# Editing a nanobody against a Holliday junction resolvase

The starting design is a 112-residue nanobody that the model cannot place with confidence on its target, a Holliday junction resolvase from the TACK group of archaea.

Target sequence: MPNTRYRKGYRFEVRVRKFLEGLGYKVFRSAGSKPLDLIAFSRDRIFFIECKVRVNRSTLKRSGSRIIELARGTNAKPLIAFRDENNKIRFYDPVENREYTIPYIRSIDKYI

Starting nanobody: EVQLVESGGGLVQAGGSLRLSCVASGITLSSSFNAWYRQPPGNERDWVATIFKGMTFYADSVKGRFTVSRDNAKNTLYLQMNSLEPEDTATYYCWDHNEGIWGQGTLVTVSS

Predicted starting complex, target first:
């Protein structure tokens, strides 16, 4: 029989992808050898996203060093996606050490 | 002056191959998010492939047939197109995210 059990991280990653697509971004999963989980982009924005199912404030502050290094020298913004105590998706900026709200992309600003 | 110049388009039979080139001047591609788009006659411009820091991403319609690559020493982006189909007929455009610019386009016509 096929094993239908999924890892918690994979289910959360799918939620994050659908959330970003709902904001108007094109979203790709990283290849298995990469340090990030998702890349989201529009005409003028690129996000490198690491998804963390279990996170607290100290974990957030220690997280993201590899995606920060990957984004260095580029216009990509590294972010950590996590869920809050109400099971809502939030994003943390590990460079600025604060929460970040990903902007909604209007159709006119997509890929053109 | 910042420019992207595509070349390598032409007429090819179905099942054939072409390699498109995009030479950049006035900017350096190596740290940029670069993409190929295509515009079929009478249709909207569609995303084809993206390369960023050695990571590559493809539209479902071209996976396994097209390969994007970049030669940083030549400051050139490539699109290798194999197993071409008539629906691949389009003007192909190079895109640079850092500068937000397009090339002039190169026409690919695939005959049956």
């Amino acid at each position: 029989m096929p094993n239908t059990r999924y890892r918690k991280g994979y289910r959360f990653e799918v939620r994050v992808r659908k959330f970003l697509e709902g904001l108007g971004y094109k979203v790709f999963r990283s290849a298995g050898s990469k340090p990030l989980d998702l890349i989201a982009f529009s005409r003028d924005r690129i996000f490198f996203i690491e998804c963390k199912v279990r996170v607290n404030r100290s974990t957030l502050k220690r997280s993201g060093s590899r995606i920060i290094e990957l984004a260095r020298g580029t216009n990509a913004k590294p972010l950590i996606a996590f869920r809050d105590e109400n099971n809502k998706i939030r994003f943390y900026d590990p460079v600025e050490n604060r929460e970040y709200t990903i902007p909604y992309i209007r159709s006119i600003d997509k890929y053109i | 002056e910042v420019q992207l110049v595509e070349s390598g388009g032409g007429l090819v039979q179905a099942g054939g191959s072409l390699r498109l080139s995009c030479v950049a001047s006035g900017i350096t591609l190596s740290s940029s998010f670069n993409a190929w788009y295509r515009q079929p006659p009478g249709n909207e411009r569609d995303w084809v492939a993206t390369i960023f820091k050695g990571m590559t991403f493809y539209a479902d319609s071209v996976k396994g047939r097209f390969t994007v690559s970049r030669d940083n020493a030549k400051n050139t982006l490539y699109l290798q197109m194999n197993s071409l189909e008539p629906e691949d007929t389009a003007t192909y455009y190079c895109w640079d995210h850092n500068e937000g610019i397009w090339g002039q386009g190169t026409l690919v016509t695939v005959s049956s």

All structures and binding outcomes here are computed, and none is measured. Numbering runs sequentially along each chain, without an antibody scheme. Each step makes a swap in the parent, the best design so far.

## Step 1: H97N

Q: What happens when the binder's CDR3 His97 becomes asparagine?

A: The design ranks worse. Asparagine can still hydrogen-bond but lacks the ring. Neither version has a reliable pose, so no contact explains the result.

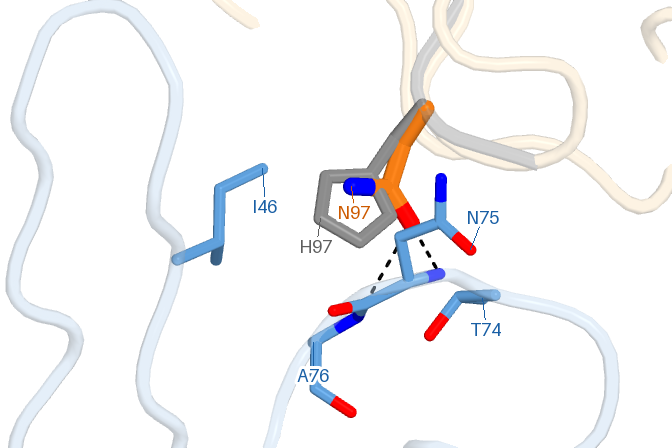
H97N with the old binder laid onto the new pose, showing the old side chain in gray, the new in orange, and target Ile46, Thr74, Asn75 and Ala76 in blue. The close-ups each come from a single predicted structure, whose polar contacts are dashed; the text goes by what most predictions agree on, which may be fewer bonds.

## Step 2: F33Q

Q: How does glutamine fare in place of the binder's CDR1 Phe33?

A: It brings a predicted loss. The pose stays uncertain, though trading a hydrophobic ring for a polar amide may be the cost.

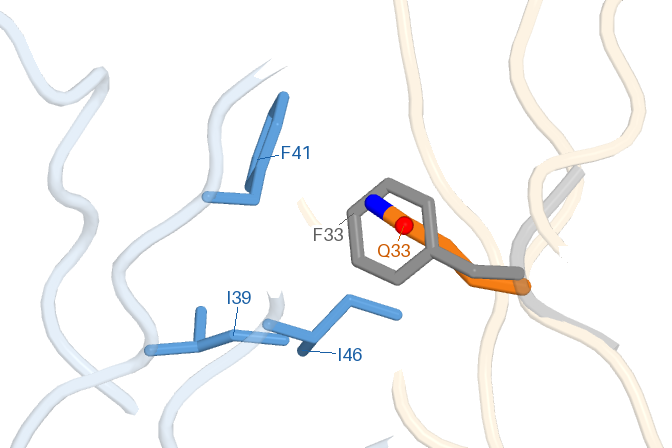
F33Q with target Ile39, Phe41 and Ile46.

## Step 3: N98L

Q: What does leucine do at the binder's CDR3 Asn98?

A: The ranking hardly moves. Replacing an amide with a similarly sized hydrocarbon leaves the nanobody's placement unresolved.

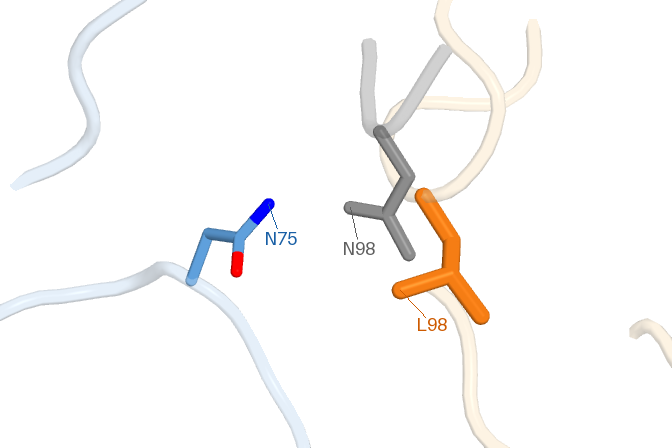
N98L with target Asn75.

## Step 4: S31F

Q: What follows when the binder's small CDR1 Ser31 becomes phenylalanine?

A: The design ranks about level with the parent. The ring offers more hydrophobic surface, but no dependable pose emerges.

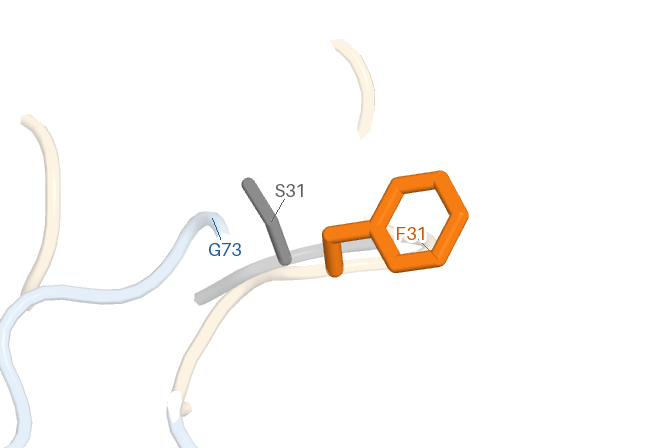
S31F with target Gly73.

## Step 5: K53Y

Q: How does tyrosine compare with the binder's CDR2 Lys53?

A: It ranks worse. A flexible, positive side chain becomes a neutral aromatic one, and without a settled pose either change could be responsible.

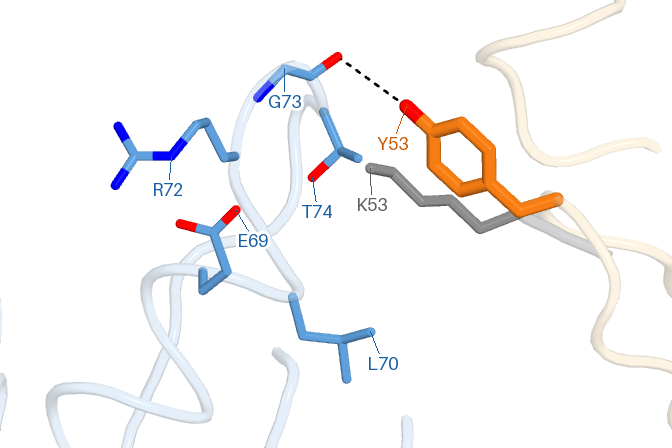
K53Y with target Glu69, Leu70, Arg72 and Thr74.

## Step 6: K53E

Q: What if the binder's Lys53 becomes glutamate?

A: Reversing the charge gives a predicted loss. Tyrosine and glutamate both remove the positive charge, which suggests it matters, although the placement remains unclear.

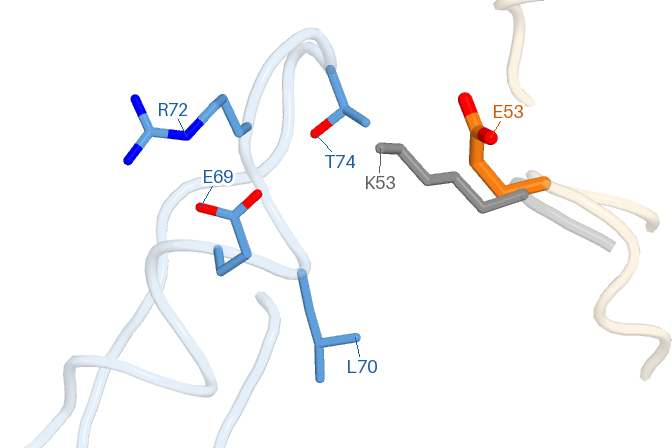
K53E with target Glu69, Leu70, Arg72 and Thr74.

## Step 7: F52W

Q: What comes of enlarging the binder's CDR2 Phe52 to tryptophan?

A: The variant ranks worse. The double ring may be too bulky, but there are no trustworthy contacts to confirm this.

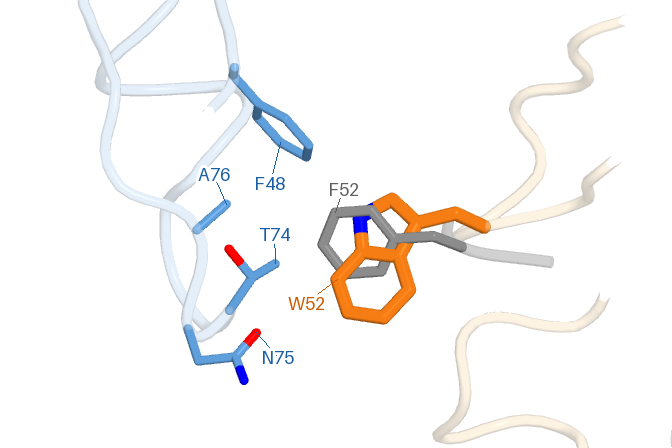
F52W with target Phe48, Thr74, Asn75 and Ala76.

## Step 8: H97D

Q: How does aspartate do at the binder's His97?

A: The result is a predicted loss, with the pose still undetermined. Neutral asparagine also ranks worse, so the negative charge need not be the cause.

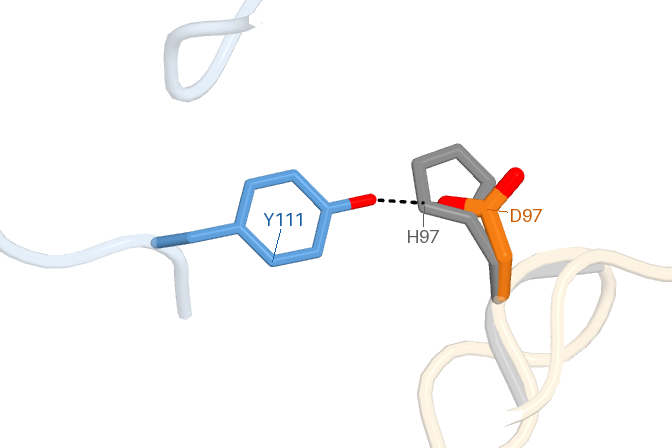
H97D with target Tyr111, the old binder laid onto the new pose.

## Step 9: F52S

Q: What happens when the binder's Phe52 shrinks to serine?

A: It ranks worse than the parent. Serine gives up nearly all the hydrophobic surface, a plausible cost that the uncertain pose cannot verify.

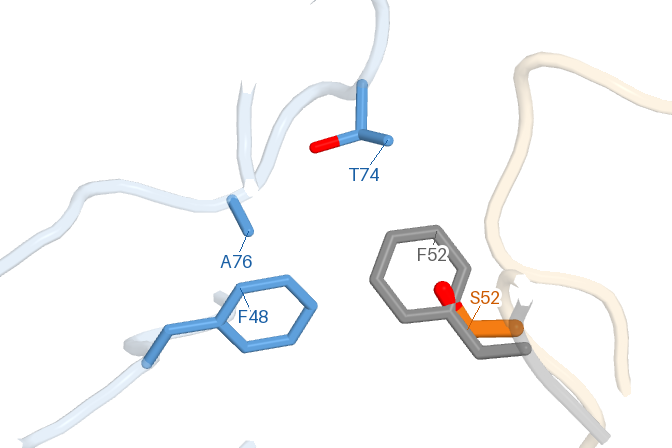
F52S with target Phe48, Thr74 and Ala76.

## Step 10: H97S

Q: What is the effect of serine at the binder's His97?

A: A predicted loss follows. There is no firm pose to inspect, but a small hydroxyl seems a poor substitute for histidine's ring.

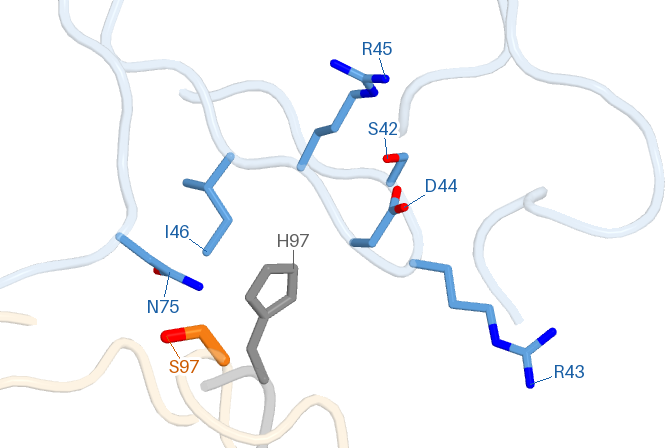
H97S with target Ser42 through Ile46 and Asn75.

## Step 11: F57T

Q: How does the design respond to threonine at the binder's CDR2 Phe57?

A: It ranks worse. A large ring gives way to a short, branched, polar side chain. With neither design reliably placed, the reason stays open.

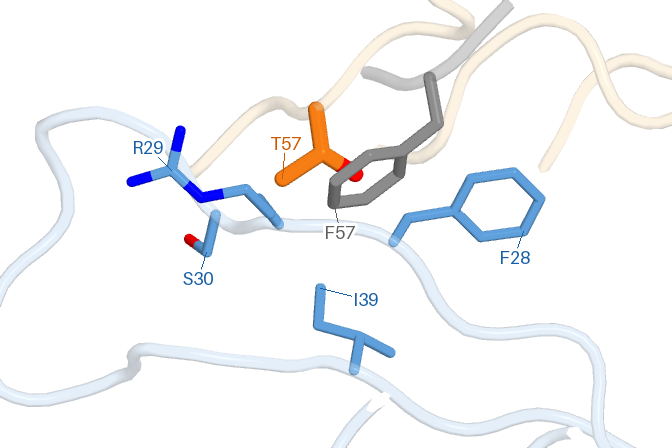
F57T with target Phe28, Arg29, Ser30 and Ile39.

## Step 12: K53R

Q: What does arginine do in place of the binder's Lys53?

A: The prediction is essentially unchanged, and the pose remains unsettled. Unlike tyrosine and glutamate, arginine stays long and positive, which supports a preference for that chemistry.

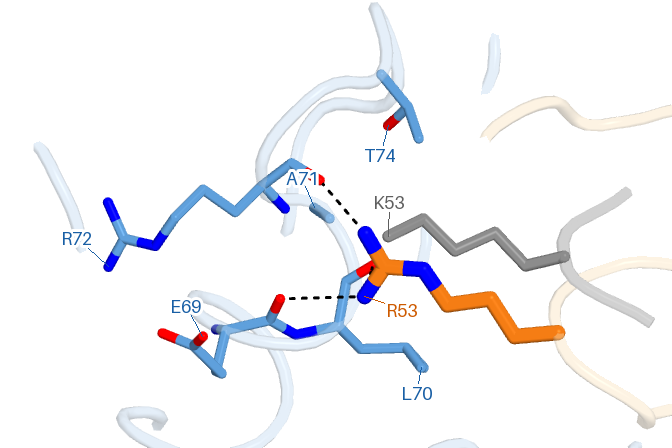
K53R with target Glu69 through Arg72 and Thr74.

## Step 13: G54D

Q: What follows when the binder's CDR2 Gly54 becomes aspartate?

A: The two rank about the same. Adding a charge and restricting the backbone yields no well-defined placement, so the parent keeps glycine.

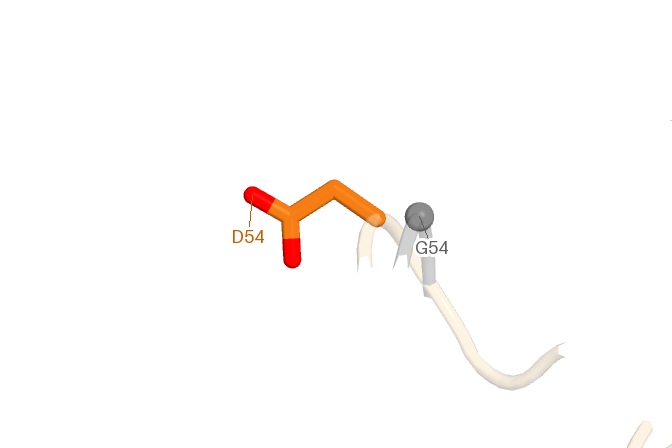
G54D, the old binder laid onto the new pose, with no target residue near enough to draw.

## Step 14: H97T

Q: How does threonine fare at the binder's His97?

A: It gives a predicted loss, again without a dependable pose. Asparagine, aspartate, serine and threonine all trail histidine, suggesting that its ring or reach matters beyond polarity.

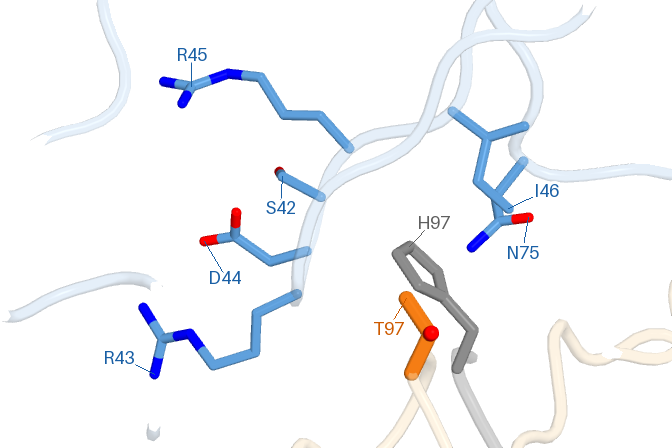
H97T with target Ser42 through Ile46 and Asn75.

## Step 15: N98T

Q: What happens with threonine at the binder's Asn98?

A: The ranking holds roughly steady and the placement stays uncertain. With leucine also neutral, this position appears tolerant. The parent is still the starting design.

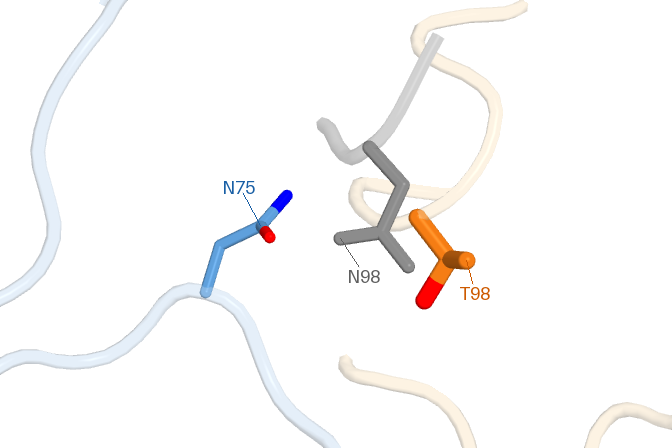
N98T with target Asn75.

## Step 16: F57G

Q: What if the binder's Phe57 becomes glycine?

A: The design ranks far better and becomes the parent. A confident pose appears, with Gly57 just grazing Phe28 and Arg29 on a target strand.

Such light contact hardly explains so large a predicted gain. Threonine ranks worse here, so simply shrinking the side chain is not enough. Perhaps having none lets CDR2 approach the strand, or glycine permits a backbone shape that the other residues resist.

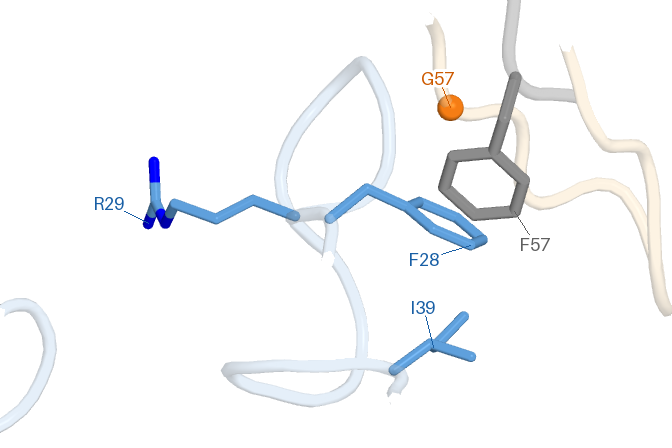
F57G with target Phe28, Arg29 and Ile39.

## Step 17: N98R

Q: With F57G in place, what does arginine do at the binder's Asn98?

A: It ranks about the same, and the parent stays. Both side chains only brush Asn75 in a target loop, so the added length and charge seem to find little use.

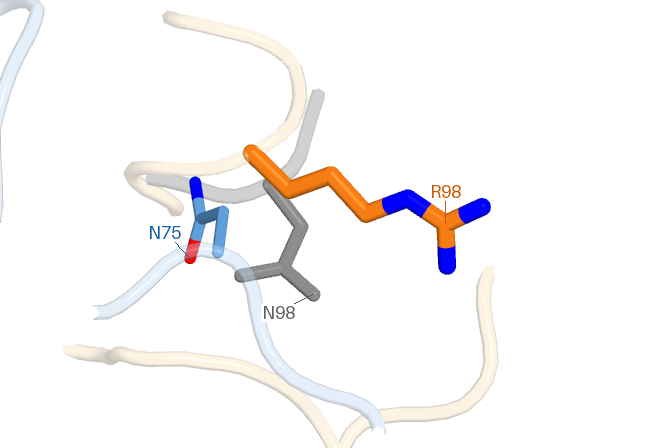
N98R with target Asn75.

## Step 18: F33L

Q: How does leucine compare with the binder's Phe33 in the F57G parent?

A: It gives a predicted gain and is carried forward. Leu33 rests against target Phe41 and Ile46, as phenylalanine does. Elsewhere, binder Thr50 now packs against target Phe41, and binder Asn98 hydrogen-bonds to target Asn75.

A smaller hydrophobic side chain may let its neighbors settle closer while still covering this nonpolar patch. That would fit the predicted loss with polar glutamine, though that swap is made in the starting design.

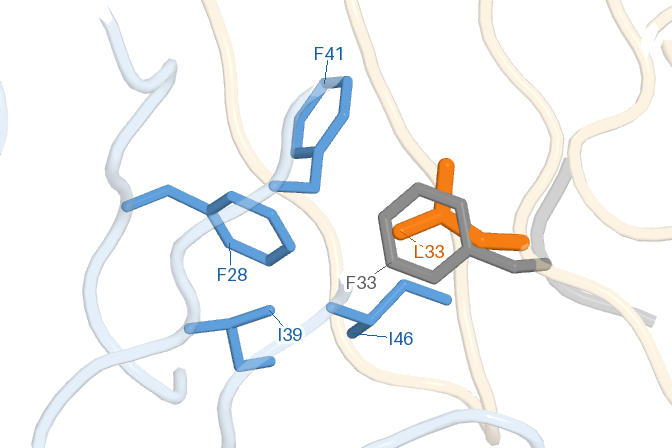
F33L with target Phe28, Ile39, Phe41 and Ile46.

## Step 19: F52I

Q: What does isoleucine do at the binder's Phe52 in the F33L/F57G parent?

A: The design ranks better, and the swap is kept. Ile52 retains phenylalanine's contacts with target Ile46, Phe48 and Thr74 and adds Ile39. Binder Lys53 stops packing against target Leu70 but gains a hydrogen bond to the backbone of target Arg72.

A compact, branched hydrocarbon probably fits these nonpolar strand residues better than a flat ring. The predicted losses with tryptophan and serine in the starting design are consistent with a need for moderate hydrophobic bulk.

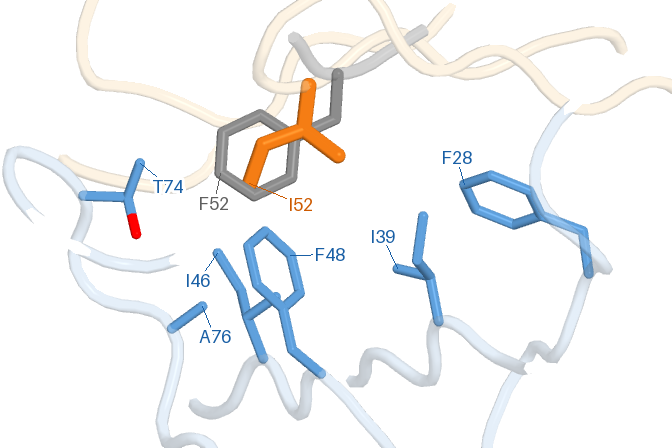
F52I with target Phe28, Ile39, Ile46, Phe48, Thr74 and Ala76.

## The resulting design

The best design is F33L/F52I/F57G. It ranks far better than the start and has a confident predicted interface.

Final nanobody: EVQLVESGGGLVQAGGSLRLSCVASGITLSSSLNAWYRQPPGNERDWVATIIKGMTGYADSVKGRFTVSRDNAKNTLYLQMNSLEPEDTATYYCWDHNEGIWGQGTLVTVSS

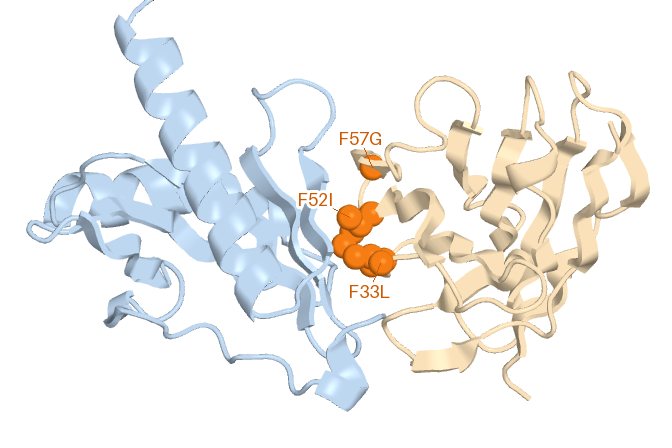
The whole final complex, with the target pale blue, the binder pale orange and the side chains that differ from the start as orange spheres.

## What this target wants from a binder

The predictions favor covering the target's hydrophobic strand surface, formed by Phe28, Ile39, Phe41, Ile46 and Phe48. Medium-sized aliphatic side chains suit binder positions 33 and 52, while glycine at 57 brings the largest predicted gain.

Several binder residues that are never swapped extend this packing. Thr50 and framework Trp47 lie against target Phe28 and Phe41, Met55 reaches target Leu36, Ile39, Phe48 and Leu70, and Trp95 meets target Phe41, Arg43 and Ile112. Framework Tyr37 also packs against target Ile112 and hydrogen-bonds to its backbone.

Around that core, the modelled hydrogen bonds go mostly to target backbone. Binder His97 bonds to the backbone of Ser42, Arg43 and Arg45 and packs along Arg43 through Ile46, which may explain why the smaller replacements rank worse. Binder Lys53 bonds to the backbone of Leu70 and Arg72, and this position appears to prefer a long, positive side chain. Binder Asn98 bonds to target Asn75, although swaps made before that bond appears change little.

The predictions disfavor small polar replacements for His97, glutamine at 33, tryptophan or serine at 52, tyrosine or glutamate at 53, and phenylalanine or threonine at 57. Most of these warnings come from designs without a reliable pose, so their structural explanations remain inferences.